Q: How does a nanobody grip a largely helical surface where greasy, flexible methionines lie among polar and charged groups? The target is a DUF4250 domain-containing protein from Gammaproteobacteria.

Target: MHLSNKMLDTMDAFMLLSVVNMKLRNEYSNLTTLCNACDIDCNALQQKLHSIDMEYYPDSNQFR

Starting nanobody: QVQLQESGGGLVQPGGSLRLSCAASGFTLGDNDMYWVRQAPEKGLEWVSTILAPDGSIYYKDSVKGRFTVSRDNAKNTLYLQMNSLKPEDAAQYYCAKLIDDDDEEYEDYDDYFYRGQGTQVTVSS

This is the structural model for those sequences.
Amino acid sequence: MHLSNKMLDTMDAFMLLSVVNMKLRNEYSNLTTLCNACDIDCNALQQKLHSIDMEYYPDSNQFR
Amino acid sequence: QVQLQESGGGLVQPGGSLRLSCAASGFTLGDNDMYWVRQAPEKGLEWVSTILAPDGSIYYKDSVKGRFTVSRDNAKNTLYLQMNSLKPEDAAQYYCAKLIDDDDEEYEDYDDYFYRGQGTQVTVSS
């Protein structure tokens, strides 16, 4: 299952948060690996989730 | 298996109120992020509100803030949307939604990541 830059652009930020956290929990050990595997703009992902006050925490491998 | 069943829709006049219900089975509603989304004819799904599982934080689309209220009854495993001051632009098929945890396919749309029920129709007419 791949996130895409289209989804990054069009999906609501809270729904995107759920998808990203699910993939980090189930498939990827860190955010960089997720972004590389899905070929998505990692800075844009982080900026979108930051707009709803969510930041990536490496210790838990989740946005919160 | 995950199932969601929306109800409570109907015909109301502008300024009227409806309360939608979303009965969930196959999972614990209070342990999951939940969403209300809506779809008007020939339009895509539009996000309406979110309730986040960890602390119960609730967020709304700007156009419904102050008019719509999300709540849940964990004992009944049911999510609610109280809609007040309804406007013609609120007319749509309303769905509750939950993330699909084990989707391995490539997708480009909301529907590919989220369970939803058959929806309940809200119609606003003078």

A: It has to cover nonpolar surface without stranding polar groups. The structures and binding outcomes here are all computed, not measured. Numbering runs sequentially along each chain, with no antibody scheme.

Q: What do E106Y and F114L do together in CDR3?

A: Predicted affinity rises, and this variant becomes the baseline. Tyr106 keeps the glutamate's contact with target His2, while Leu114 retains target Met15 but gives up Val19. Binder Leu52 also gains target Ser18. Neither change can take sole credit from this comparison.

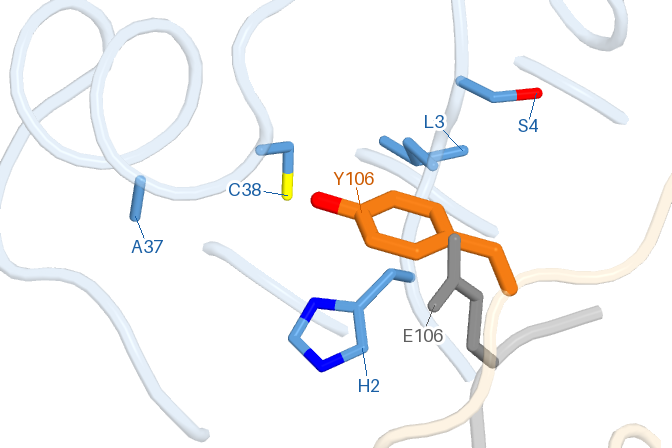
E106Y beside target His2 and Cys38, with the old side chain gray, the new orange and target residues blue. Throughout, dashed lines are the polar contacts of just the one model drawn; the text counts only contacts that most of the models share.

Q: And E105D, in the same loop?

A: It is predicted to be tolerated, and the baseline stays. Glu105 shares a main-chain hydrogen bond with target His2, which aspartate only grazes, so that bond seems dispensable.

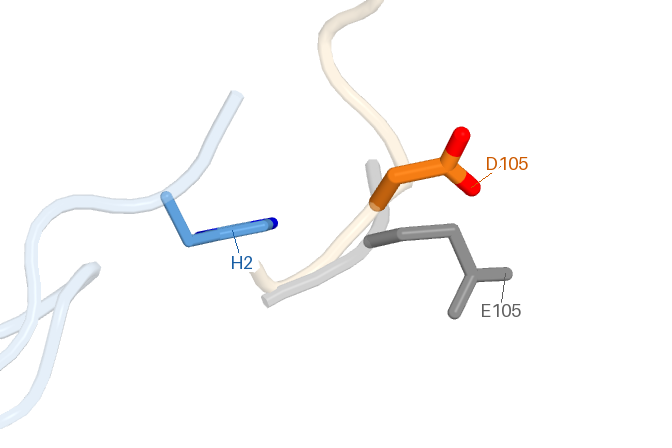
E105D beside target His2.

Q: What about D33Q in CDR1?

A: The variant ranks lower. Asp33 rests against target Ser18 and hydrogen-bonds to it. A short carboxylate may suit that hydroxyl, but the glutamine cannot be placed reliably, leaving the cause uncertain.

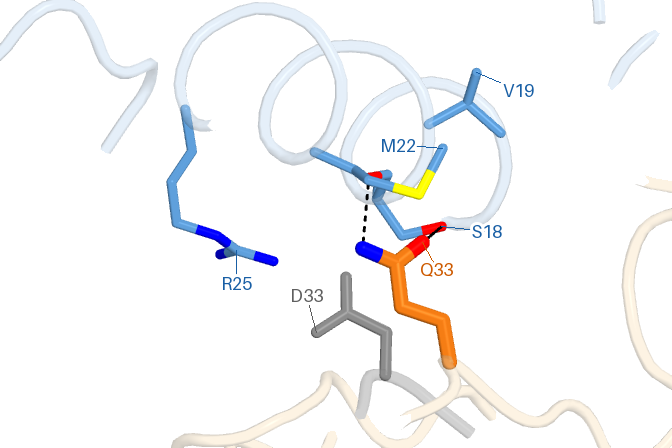
D33Q with target Ser18, Met22 and Arg25.

Q: How do L99V and D101Y fare in CDR3?

A: Predicted affinity holds level, so neither is kept. Binder residue 99 trades target Val19 and Met22 for Met1. Tyr101 still meets target Met22 and removes a negative charge near target Glu27. Opposing effects could be cancelling.

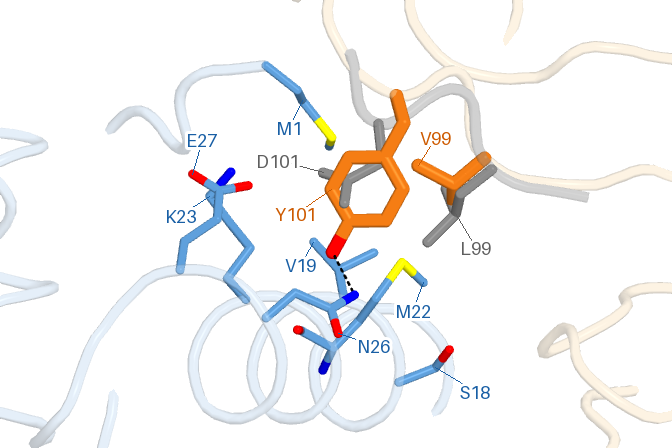
L99V and D101Y among target Met1, Val19, Met22 and Glu27.

Q: And L99I alone?

A: It is predicted to bind more tightly and joins the baseline. Isoleucine keeps target Val19 and releases Met22, while binder Tyr106 gains a hydrogen bond to the target's Cys38 backbone. Moving the side chain's branch may subtly reposition the loop.

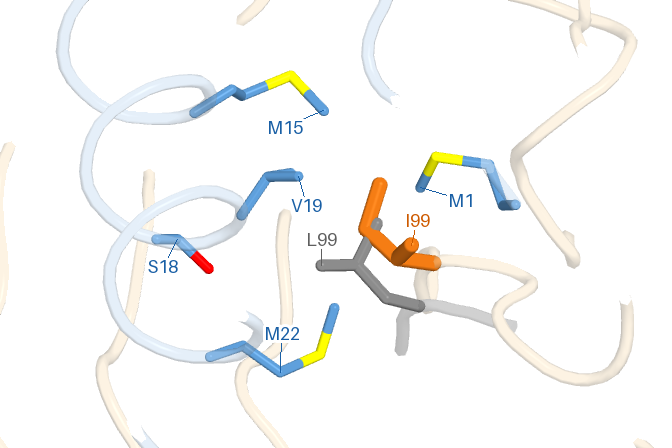
L99I near target Val19 and Met22.

Q: What happens with the reversal, Y106E?

A: Predicted affinity falls. Tyrosine lies against target His2, Leu3, Ser4 and Cys38 and makes that hydrogen bond, whereas glutamate keeps only His2. This suggests that the broad ring itself contributes.

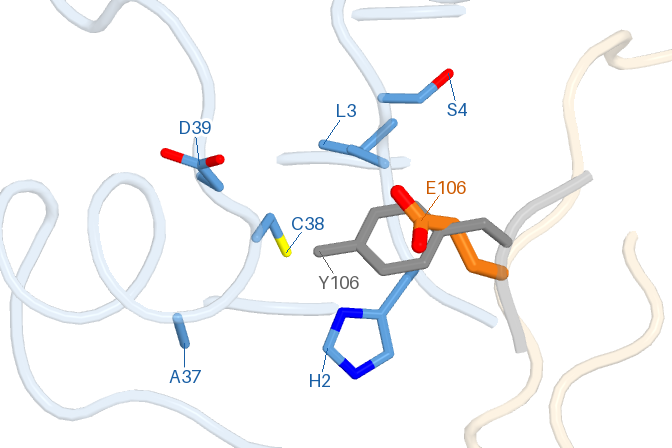
Y106E with target His2, Leu3, Ser4 and Cys38.

Q: What does L114A do, late in CDR3?

A: It is predicted to be severely damaging. Leucine leans on target Met15, which alanine scarcely reaches, and the binder's framework Trp47 loses Met15 too. A lone methyl group probably leaves a hydrophobic gap.

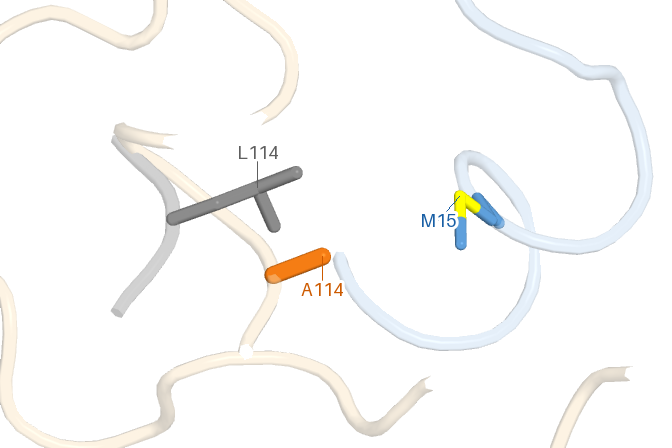
L114A beside target Met15.

Q: How about Y35F in CDR1 with E108V in CDR3?

A: The pair ranks lower. Phe35 still touches target Met15 and Ser18 but lacks the hydroxyl that bonds to Ser18. Val108 contacts target Lys6 more fully than glutamate does, though without a complementary charge. Either change could be responsible.

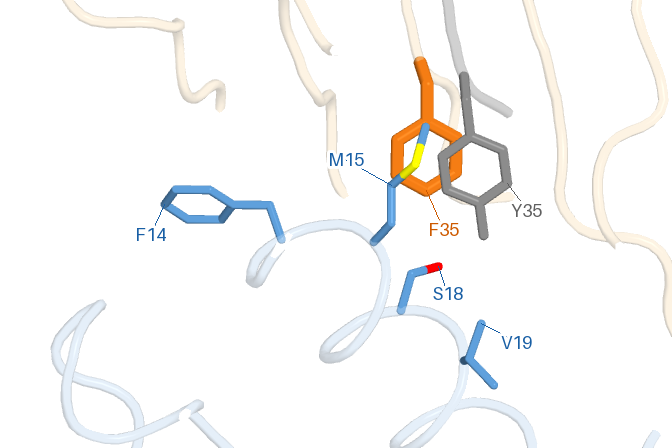
Y35F near target Met15 and Ser18.

Q: And P54I in CDR2 combined with Y106E?

A: Predicted affinity decreases sharply. Pro54 touches target Arg25, while isoleucine finds no lasting partner, and Glu106 merely brushes target His2. The drop exceeds that of Y106E alone, so the bulkier, branched residue at 54 may add a cost.

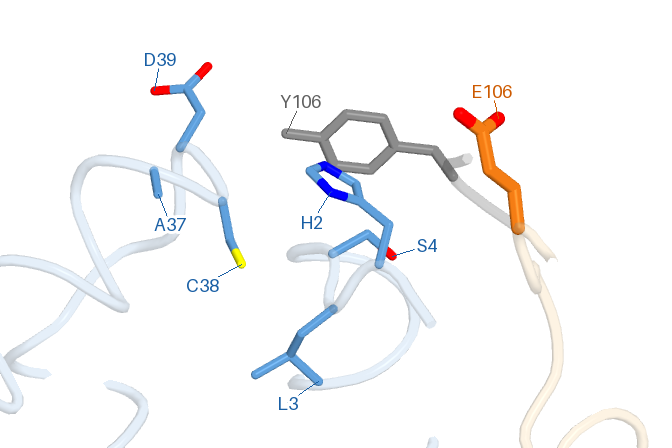
Y106E near target His2, Ser4 and Cys38.

Q: What does Y106D give?

A: This variant is predicted to bind more weakly. Aspartate holds none of the tyrosine's contacts, and binder residues 103 to 105 lose main-chain bonds to target Met1 and His2, although Asp102 gains a bond to Met1. Apparently neither acid can replace the ring.

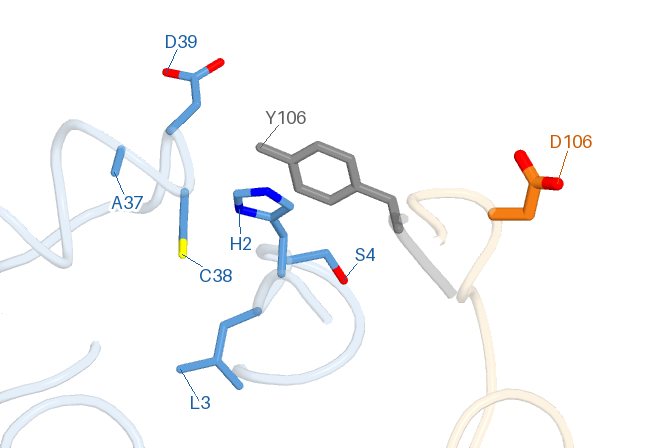
Y106D with target His2, Leu3, Ser4 and Cys38.

Q: And P54S?

A: It ranks about level and is not adopted. Serine gives up target Arg25, and binder Tyr106 loses its contact with target Ser4 and its bond to Cys38. None of these looks essential.

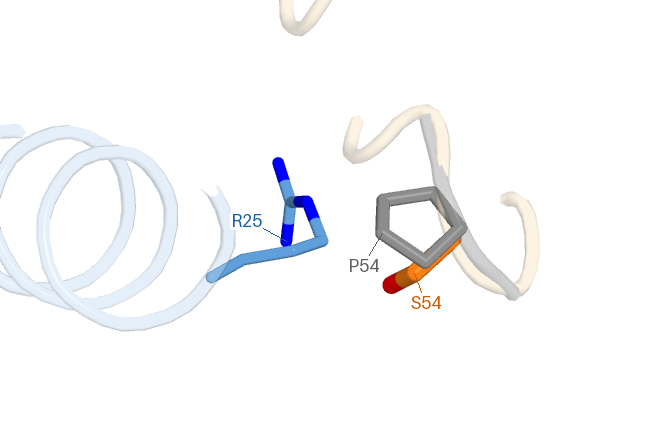
P54S beside target Arg25.

Q: What comes of D101Q?

A: It is predicted to be tolerated, leaving the baseline unchanged. Glutamine keeps target Met22 but loses aspartate's salt bridge to Lys23 and hydrogen bond to the Met1 backbone. Relief from repulsion by target Glu27 may compensate.

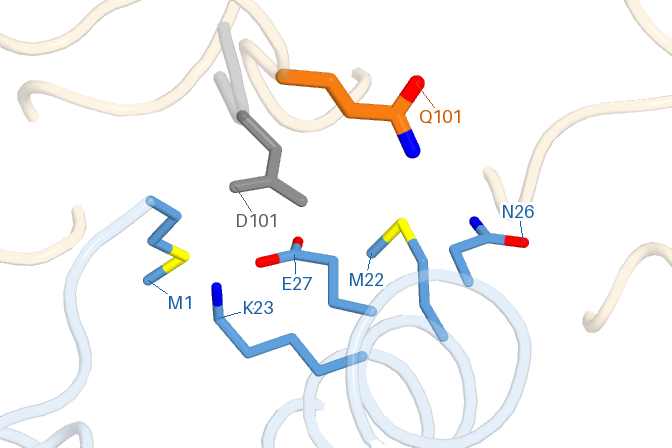
D101Q among target Met1, Met22, Lys23 and Glu27.

Q: And D101R?

A: Predicted affinity decreases. Arginine also keeps only target Met22, so the missing salt bridge is not a sufficient explanation. A positive charge near target Lys23 may be the added penalty.

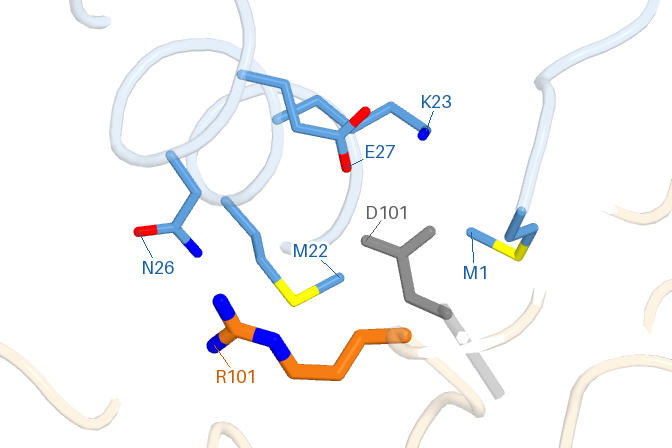
D101R among target Met22, Lys23 and Glu27.

Q: What about T50I in CDR2?

A: It is predicted to be damaging. Threonine skims target Phe14, Met15 and Ser18, and isoleucine skims just Phe14 and Ser18. Some CDR3 bonds to the target also disappear, but the local contacts offer no clear explanation.

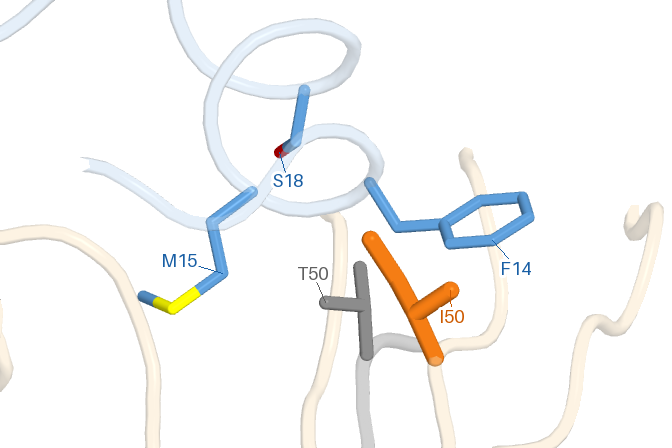
T50I near target Phe14, Met15 and Ser18.

Q: How do Y59K in CDR2 and D104Y in CDR3 fare?

A: The variant ranks far lower. Lys59 keeps target Phe14 but loses Met54. Tyr104 forfeits a main-chain bond to target His2 and only grazes Met1, while binder Asp103 loses its bonds to Met1. Lost aromatic cover, a shifted loop or both could account for it.

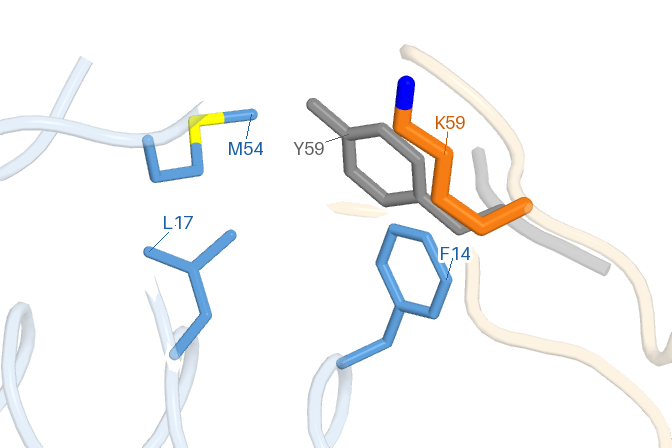
Y59K with target Phe14, Leu17 and Met54.

Q: What does Y113R do in CDR3?

A: Predicted affinity increases, and the change is kept. Tyrosine touches target Met7 and Met11, whereas arginine lies against Met1, perhaps using its long hydrocarbon stem. Binder Tyr110 takes over Met7, and the Glu108 backbone bonds to target Lys6 as binder Asp109 loses its salt bridge there. The benefit may come from this wider rearrangement.

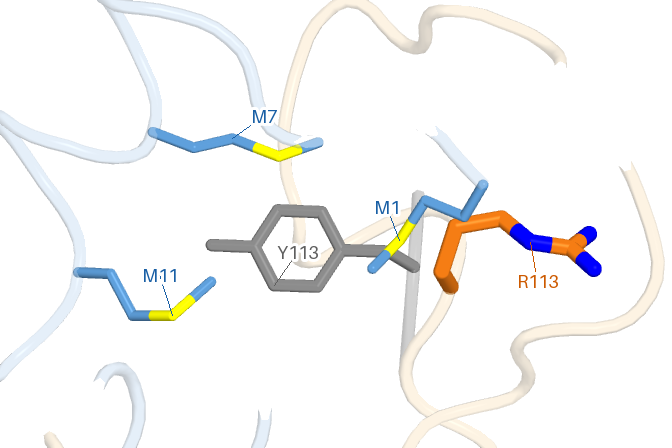
Y113R among target Met1, Met7 and Met11.

Q: Which design ranks highest overall?

A: The one carrying L99I, E106Y, Y113R and F114L. It ranks far above the start, with a confidently predicted interface.

Final nanobody: QVQLQESGGGLVQPGGSLRLSCAASGFTLGDNDMYWVRQAPEKGLEWVSTILAPDGSIYYKDSVKGRFTVSRDNAKNTLYLQMNSLKPEDAAQYYCAKIIDDDDEYYEDYDDRLYRGQGTQVTVSS

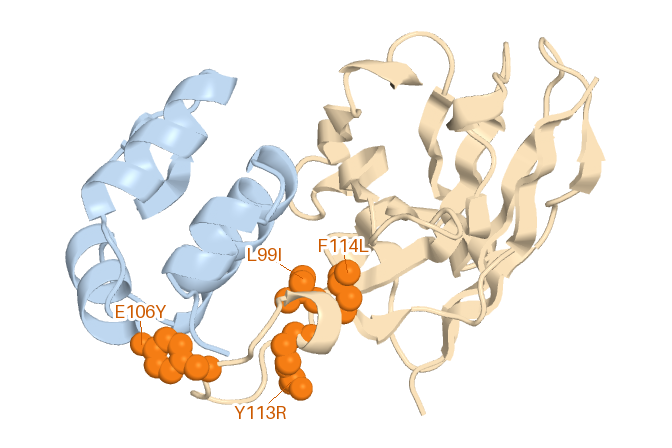
The final complex, with the target pale blue, the binder pale orange and side chains that differ from the start as orange spheres.

Q: So what does this target want from a binder?

A: The predictions favor nonpolar cover over target Phe14, Met15 and Val19, supplied by binder residues including Trp47, Tyr59, Ile99 and Tyr110. Isoleucine is preferred to leucine at 99. Leucine is strongly preferred to alanine at 114, although it is not among the final model's clear contacts. Beside this patch, binder Asp33 and Tyr35 give target Ser18 hydrogen-bonding partners.

At the target's N-terminus, the predictions favor a CDR3 backbone that pairs with Met1 and His2, along with tyrosine at binder position 106 and arginine at 113. There is some latitude for serine at 54, glutamine at 101 and aspartate at 105.

They argue against an acid at 106, alanine at 114, arginine at 101, glutamine at 33 and isoleucine at 50. Replacing binder Tyr35, Tyr59, Asp104 or Glu108, or putting isoleucine at 54, also looks risky, though that evidence comes only from paired changes.